The starting design was a nanobody (VHH) modelled against a bacterial acyl-CoA thioester hydrolase. It sat with CDR2 and CDR3 across a target helix and part of its framework against the loop that follows. All structures and binding outcomes here were computed, and none was measured in a laboratory.

Target sequence: MRISISPRFSEVDVLGHVTNTALPVWFEHGRLPIFLQFSQSENMRDLSLILRRYEIDFLKQIRASHDVEIETRIDAIGRSSLSIVQSALQYGQLVASGRCVMVHFDYAANTTREIDSARRHALSIFFTEAYAQSLAMREPC

Starting nanobody: QLQLVESGGGLVQAGGSMRLSCAASRNVANLVMGWHRQAPGKQRELVAKIYEEYPYYADSVKGRFTISRDNTKNTVYLQMNSLKVEDTAVYYCAAWDSIRYEDYWGQGTQVTVSS

A model of the two together, with the target as the first chain:
């Protein structure tokens, strides 16, 4: 799903380009719709997802003068993990891409936690078409 | 500097409906908006929150309450249906700016559900 980010003055380098360090923050913001399913607080301080792996490809320079669209999808859900893929677009062009693995975690028990069926259902609106199709091909039992 | 002002609270009979409004002093389209409530002698608890078009509801209100927003009016709503006596509380509007890492709270509005 897509959100729009306006680059801020503090995110622009002396050459007038958005610094690469802004993208991790923008991609995290784009995951907020997913985070809603894993937090009961207003400010996500109790978020029960831990970032296990994070990859970003910086493909084109990003201009401060135009909004950036962040698209976020889920391409796999394991027992306790989410594989999340993201794209940053400006002027309709892909300027960066990201992939992360996040793990559902129980801080009190200090262990991973299964992602229950209710959460899997709520998250299905973020599935890539390929992942949704792969699930529909599976046997009921 | 974001000011949040709740309105629409009051007295309602059990089984009734009520709509709360939260007016923001500026554009809140990029914020996580939400409603919390605090009953007498209890801790404040999340009722609902919304980011963009994606809502989340506490289990106690699912199917009865609906959060929505109108970004042209900088306003967030809570439609409360099938009200129960245990819904009696002060309801607070809240906003969270994930970029600035800042949260904002309204002053609250009383909702009282009588049997």
């Amino acid at each position: 799903m897509r959100i729009s980010i306006s680059p801020r003055f503090s995110e622009v380098d002396v050459l007038g380009h958005v610094t690469n360090t802004a993208l991790p923050v923008w991609f995290e913001h784009g995951r907020l719709p997913i985070f809603l399913q894993f937090s009961q607080s207003e400010n996500m301080r109790d978020l029960s997802l831990i970032l296990r792996r994070y990859e970003i490809d910086f493909l084109k320079q990003i201009r401060a003068s135009h909004d950036v669209e962040i698209e976020t999808r889920i391409d796999a859900i394991g027992r306790s993990s989410l594989s999340i893929v993201q794209s940053a677009l400006q002027y309709g062009q892909l300027v960066a891409s990201g992939r992360c693995v996040m793990v559902h975690f129980d801080y009190a028990a200090n262990t991973t936690r299964e992602i229950d069926s209710a959460r899997r259902h709520a998250l299905s609106i973020f599935f890539t078409e390929a992942y949704a199709q792969s699930l529909a091909m599976r046997e009921p039992c | 500097q974001l000011q949040l002002v709740e309105s629409g609270g009051g007295l309602v009979q059990a089984g009734g409906s009520m709509r709360l409004s939260c007016a923001a002093s500026r554009n809140v389209a990029n914020l996580v908006m939400g409603w919390h409530r605090q009953a007498p002698g209890k801790q404040r608890e999340l009722v609902a929150k919304i980011y963009e078009e994606y809502p989340y509801y506490a289990d106690s209100v699912k199917g009865r309450f609906t959060i929505s927003r109108d970004n042209t009016k900088n306003t967030v709503y809570l439609q409360m249906n099938s009200l129960k006596v245990e819904d009696t509380a002060v309801y607070y509007c809240a906003a969270w700016d994930s970029i600035r890492y800042e949260d904002y709270w309204g002053q609250g509005t009383q909702v009282t559900v009588s049997s």

Numbering is sequential along each chain, with no antibody scheme applied. The binder's Tyr51, Tyr54 and Tyr56 covered a largely hydrophobic patch around target Leu32, Pro33 and Leu36. In CDR3, Ser98 hydrogen-bonded to target His29, while Trp96 rested on the target loop. Each variant was built on the current lead, initially this design, and compared with it. All mutations were in the binder.

Y51A removed a ring that touched target Ile3, His29, Leu32 and Pro33, along with a hydrogen bond to His29. The calculation showed no real preference, and the mutation was not kept. Alanine still met target Leu32 and Pro33 and picked up Leu36, though binder Ile99 lost target Arg8. The tyrosine apparently contributed less than its contacts suggested.

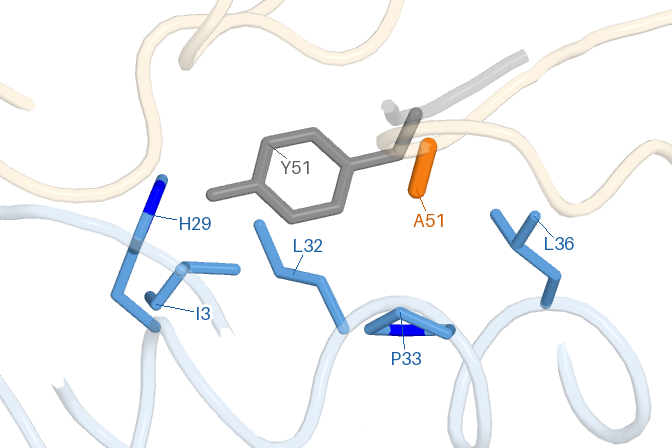
Y51A beside target Ile3, His29, Leu32, Pro33 and Leu36, with the old side chain gray, the new one orange and target residues blue. The close-ups each come from a single predicted structure, whose polar contacts are dashed; the text counts only contacts that most of the models share.

N30Y with Y54N changed an asparagine that grazed target Ser4 and His29 and a tyrosine lying against target Met1, Pro33, Ile125 and Phe126. This variant was expected to be a weaker binder. It could not be placed reliably, but a small polar residue at 54 would plausibly cover that nonpolar patch poorly.

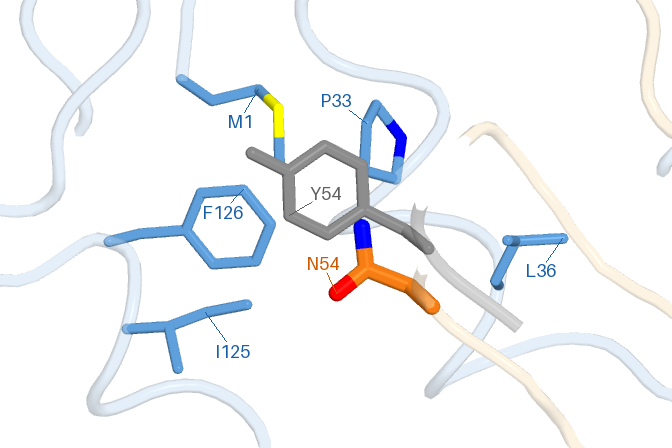
Y54N with target Met1, Pro33, Ile125 and Phe126.

E53V and W96T replaced a glutamate with no consistent partner and the tryptophan on target Glu42, Asn43 and Met44. The calculation disfavored the pair. No dependable pose emerged, so the loss of the broad indole surface is only a possible cause.

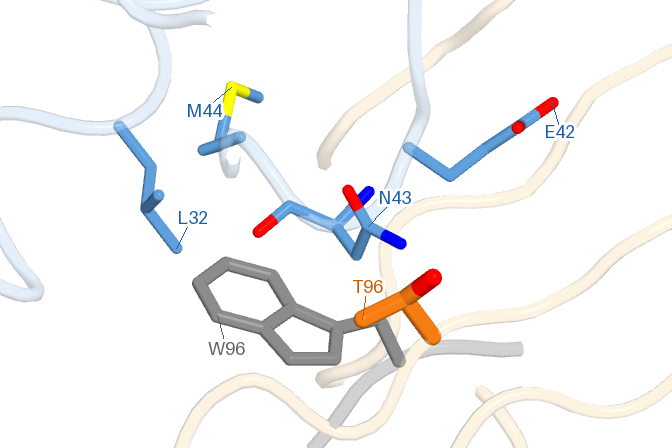
W96T near target Glu42, Asn43 and Met44.

N30T, E53I and W96R combined two peripheral changes with another replacement of that loop-facing tryptophan. The result was far inferior by the score, and its placement was uncertain. Arginine might seem a natural partner for target Glu42, but this combination gave no sign of a benefit.

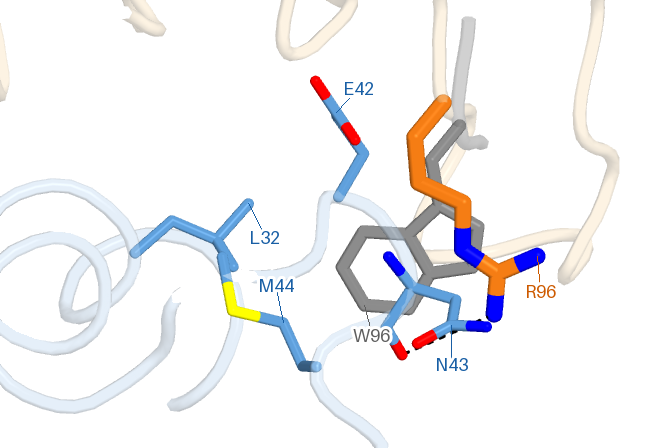
W96R near target Glu42, Asn43 and Met44.

Y51Q and Y56S exchanged the ring beside target His29 and the ring that lay on target Leu36 and Gln37 while hydrogen-bonding to Gln40. Much weaker binding was predicted, with no trustworthy pose. Making both positions smaller and polar may have left too little to cover the helix.

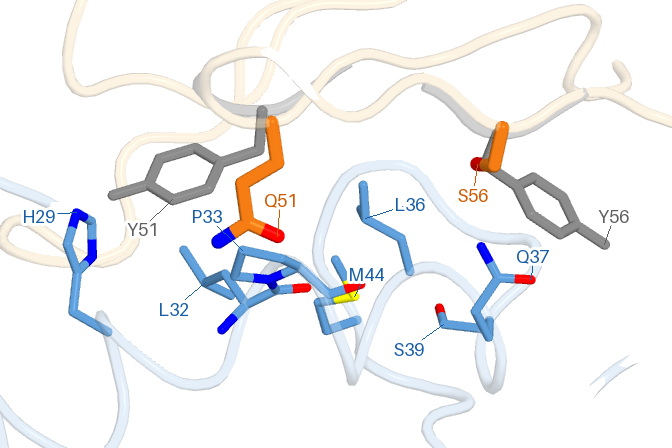
Y51Q and Y56S laid onto the earlier pose, with target His29, Leu32, Pro33, Leu36 and Gln37.

Y51L, Y54N and Y101N took out both tyrosines touching target Pro33, plus one without a regular contact. This set was strongly disfavored by the calculation, and its binding mode was unresolved. Since alanine had been tolerated at 51, I would suspect position 54, though nothing isolated it.

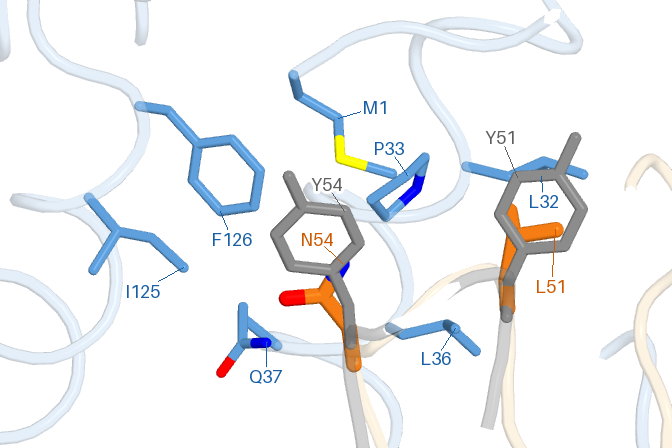
Y51L and Y54N with target Met1, Leu32, Pro33, Ile125 and Phe126.

V32I enlarged a CDR1 valine that only brushed target Leu32, Leu36 and Glu42. It came out about level by the score and was not retained. Isoleucine reached target Leu36 and Met44, but binder Ile99 left target Arg8, perhaps cancelling a small gain.

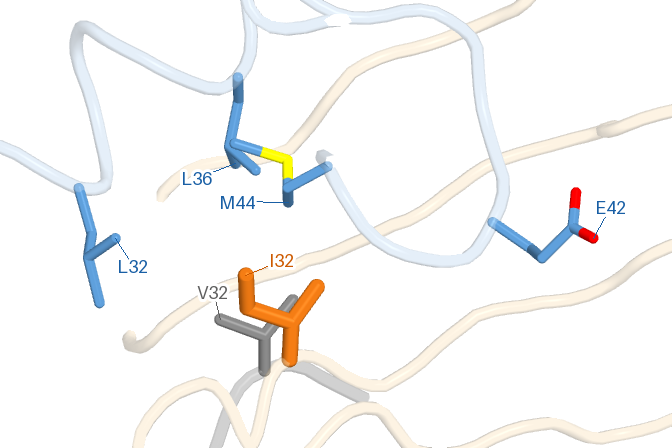
V32I among target Leu32, Leu36, Glu42 and Met44.

Y54N, Y56F and D103M altered the ring on target Ile125 and Phe126, the tyrosine bonded to target Gln40, and an aspartate near the similarly charged target Glu42. The variant was expected to be a much weaker binder and had no reliable pose. Any relief of charge repulsion was seemingly outweighed, with Y54N again a suspect.

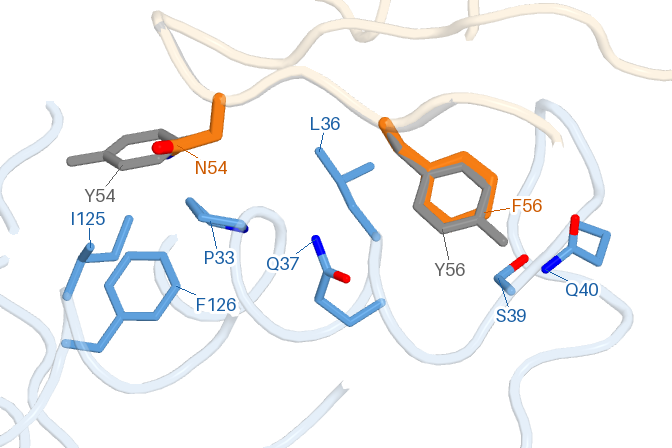
Y54N and Y56F laid onto the earlier pose, with target Pro33, Leu36, Gln40, Ile125 and Phe126.

Y51F, Y56N and I99L changed the tyrosines hydrogen-bonded to target His29 and Gln40, and the isoleucine against target Arg8. The calculation strongly favored this variant, which became the current lead. Phe51 kept the ring's packing without the hydrogen bond, Asn56 bonded to the backbone of target Leu36, and Leu99 settled on target Trp26 and His29. Binder Val32 also gained target Leu32 and Met44, and binder Arg100 leaned on target Arg8. A closer fit along the helix seems likely, although the credit cannot be divided among the mutations.

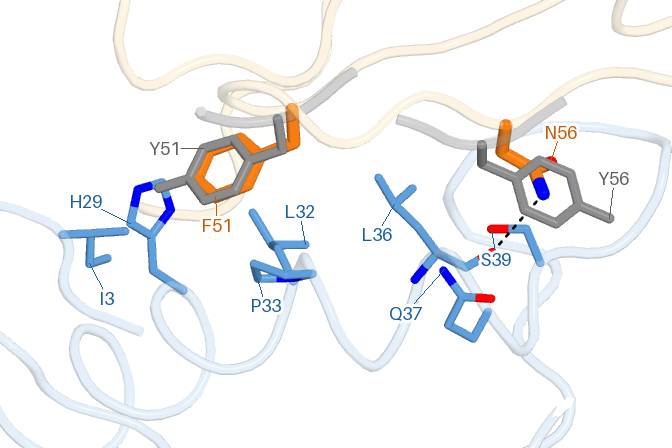
Y51F and Y56N with target Ile3, His29, Leu32, Pro33 and Leu36.

F51V shrank the new ring on target Ile3, His29, Leu32 and Pro33. By the score, it was far inferior. Valine touched target Leu32, Pro33 and Leu36 but missed Ile3 and His29. Binder Val32 and Ser98 also lost target Leu32, although the backbone of binder Asn30 gained a bond to target His29. Alanine had matched tyrosine earlier, so the ring may pay off only without its hydroxyl, or only alongside the newer residues.

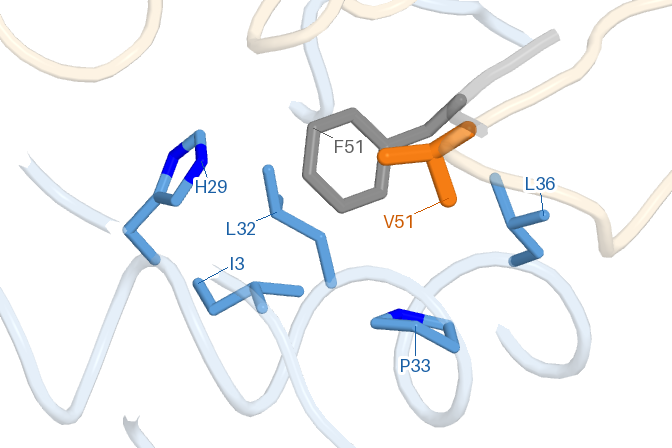
F51V with target Ile3, His29, Leu32, Pro33 and Leu36.

S98L replaced the serine that hydrogen-bonded to target His29 and touched Leu32. The expectation was a much weaker binder, and no convincing complex was obtained. Leucine's side chain cannot form a hydrogen bond and may have been too bulky here.

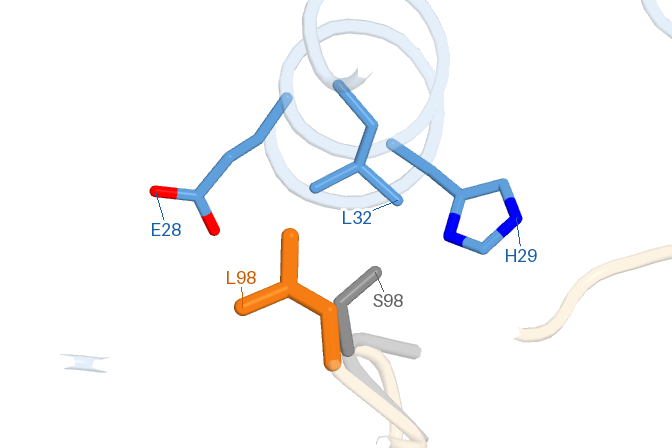
S98L beside target Glu28, His29 and Leu32.

N56M and L99R changed the asparagine bonded to target Leu36 and the leucine on target Trp26 and His29. The pair was disfavored by the calculation. Met56 touched target Leu36 without the backbone bond. Arg99 lost target Trp26 but reached Ile5 and Val25 and formed a salt bridge with Glu11, while binder Asp97 paired with target Arg8. However, Arg99 also lay against that positive Arg8, and repulsion may have helped offset the new bridges.

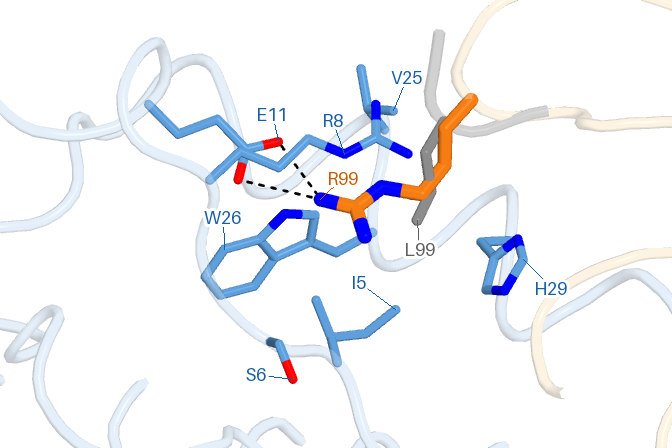
L99R with target Ile5, Arg8, Glu11, Val25, Trp26 and His29.

N30E, S98T and L99I altered a marginal contact with target His29 and two closer ones, returning position 99 to its original residue. This combination ranked far lower by the score. Glu30 formed a salt bridge with target Arg8, Thr98 preserved serine's contacts, and the backbone of binder Tyr101 bonded to target Arg45. Yet Ile99 only skimmed the surface, and binder Arg100 came off target Arg8. Isoleucine branches closer to the backbone than leucine, which may explain its poorer reach.

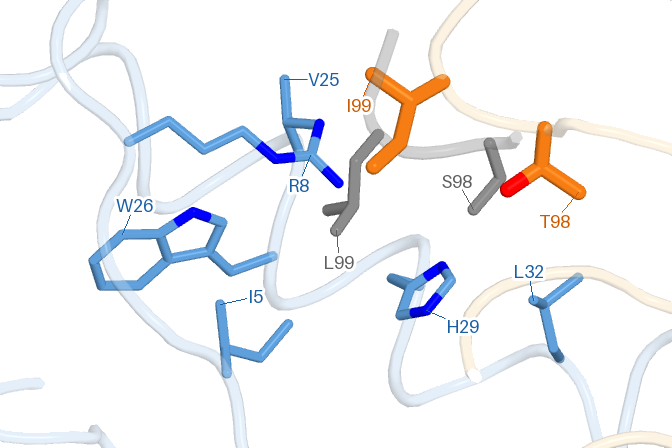
L99I and S98T with target Arg8, Val25, Trp26, His29 and Leu32.

P55T replaced a CDR2 proline that had no lasting contact with the target. It was expected to be a stronger binder and became the current lead. Threonine itself only grazed target Leu36 and Gln37. Elsewhere, binder Arg44 bonded to the backbone of target Glu42, and binder Lys49 met target Ser39 and bonded to the backbone of Met44. Releasing proline's constraint may have let the nanobody settle against the target loop.

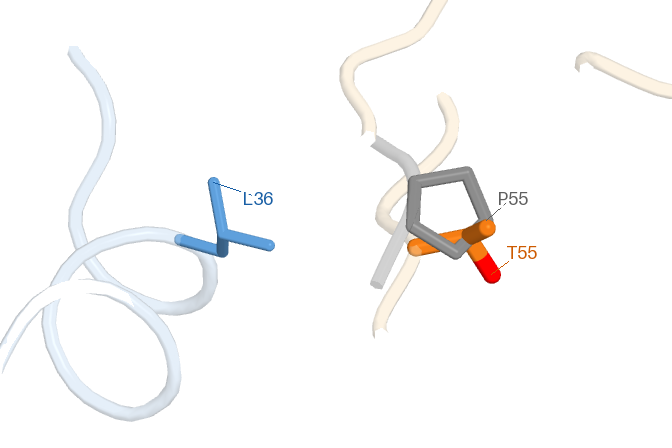
P55T near target Leu36.

L99Q put an amide where leucine had rested on target Trp26 and His29. The calculation strongly disfavored it. Glutamine turned to hydrogen-bond with target Arg8, binder Val32 and His36 shifted from target Met44 to Glu42, and binder Arg44 lost its bond to the loop. This single mutation suggests that leucine's nonpolar fit mattered more than an added polar contact.

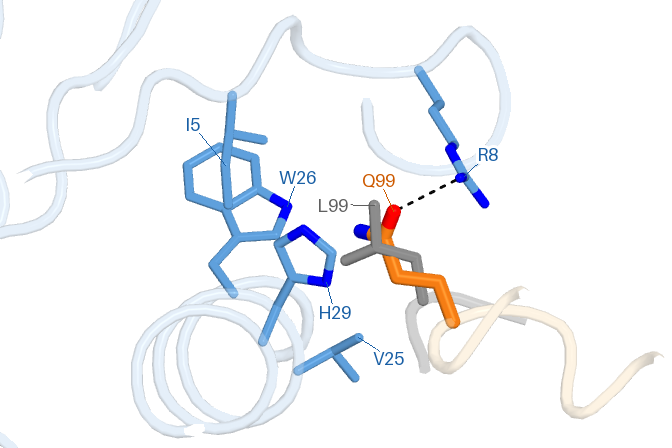
L99Q with target Arg8, Val25, Trp26 and His29.

N56R and Y101K replaced an asparagine now resting on target Leu36 and a tyrosine in slight contact with target Arg45. Superior by the score, this variant became the current lead. Arg56 lay along target Leu36 and Gln37 and hydrogen-bonded to Gln37, while Lys101 formed a salt bridge with target Glu28. Either gain might have outweighed the approach of Arg56 to target Arg119 and the departure of binder Trp96 and Trp105 from target Met44.

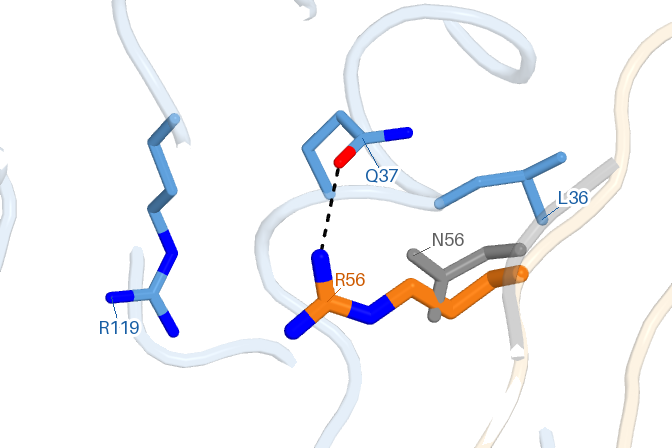
N56R with target Leu36, Gln37 and Arg119.

Y54L, S98M and K101S changed the ring on the target's Met1 and Phe126 patch, the serine bonded to target His29, and the lysine paired with target Glu28. A much weaker binder was expected. Leu54 kept most of the patch but lost target Met1, Met98 packed against the helix without a hydrogen bond, and Ser101 found no steady partner. Binder Val32 and His36 again slid from target Met44 to Glu42. Any of these changes could have contributed.

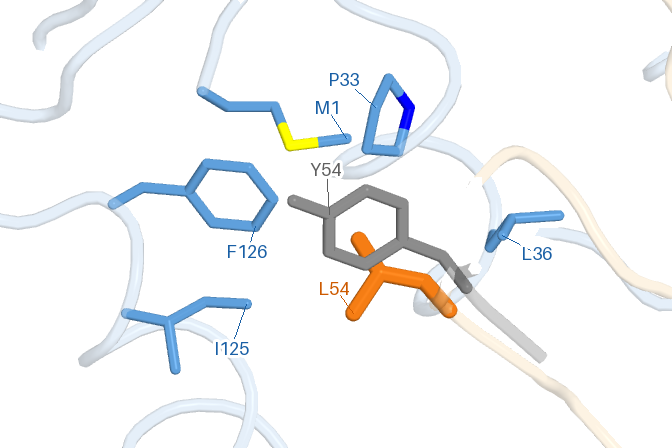
Y54L with target Met1, Pro33, Ile125 and Phe126.

The best design overall carried Y51F, P55T, Y56R, I99L and Y101K relative to the start. The calculation strongly favored it over the starting nanobody, and its interface was predicted with confidence.

Final sequence: QLQLVESGGGLVQAGGSMRLSCAASRNVANLVMGWHRQAPGKQRELVAKIFEEYTRYADSVKGRFTISRDNTKNTVYLQMNSLKVEDTAVYYCAAWDSLRKEDYWGQGTQVTVSS

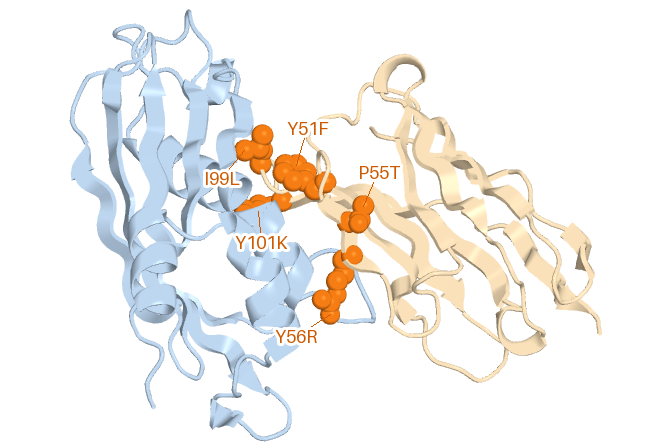
The final complex, with the target pale blue, the binder pale orange and side chains that differ from the start as orange spheres.

For this target, the predictions favor well-fitted nonpolar side chains along the helix: Phe51 on target His29, Leu32 and Pro33, and Leu99 on target Trp26 and His29. Between them, they favor a small hydrogen-bonding serine at 98. Single mutations support all three choices, as well as threonine over proline at 55. The evidence is less direct for Tyr54 on target Ile125 and Phe126, Trp96 against the target loop, Arg56 bonding to target Gln37 and Lys101 pairing with target Glu28, because these changed only in combinations. The favored pose also keeps binder Val32, His36 and Lys49 around target Met44. The predictions argue against valine at 51, bulky residues at 98, polar or positive residues at 99, and probably the removal of the rings at 54 and 96. They also caution against trading a good nonpolar fit for an extra salt bridge or hydrogen bond.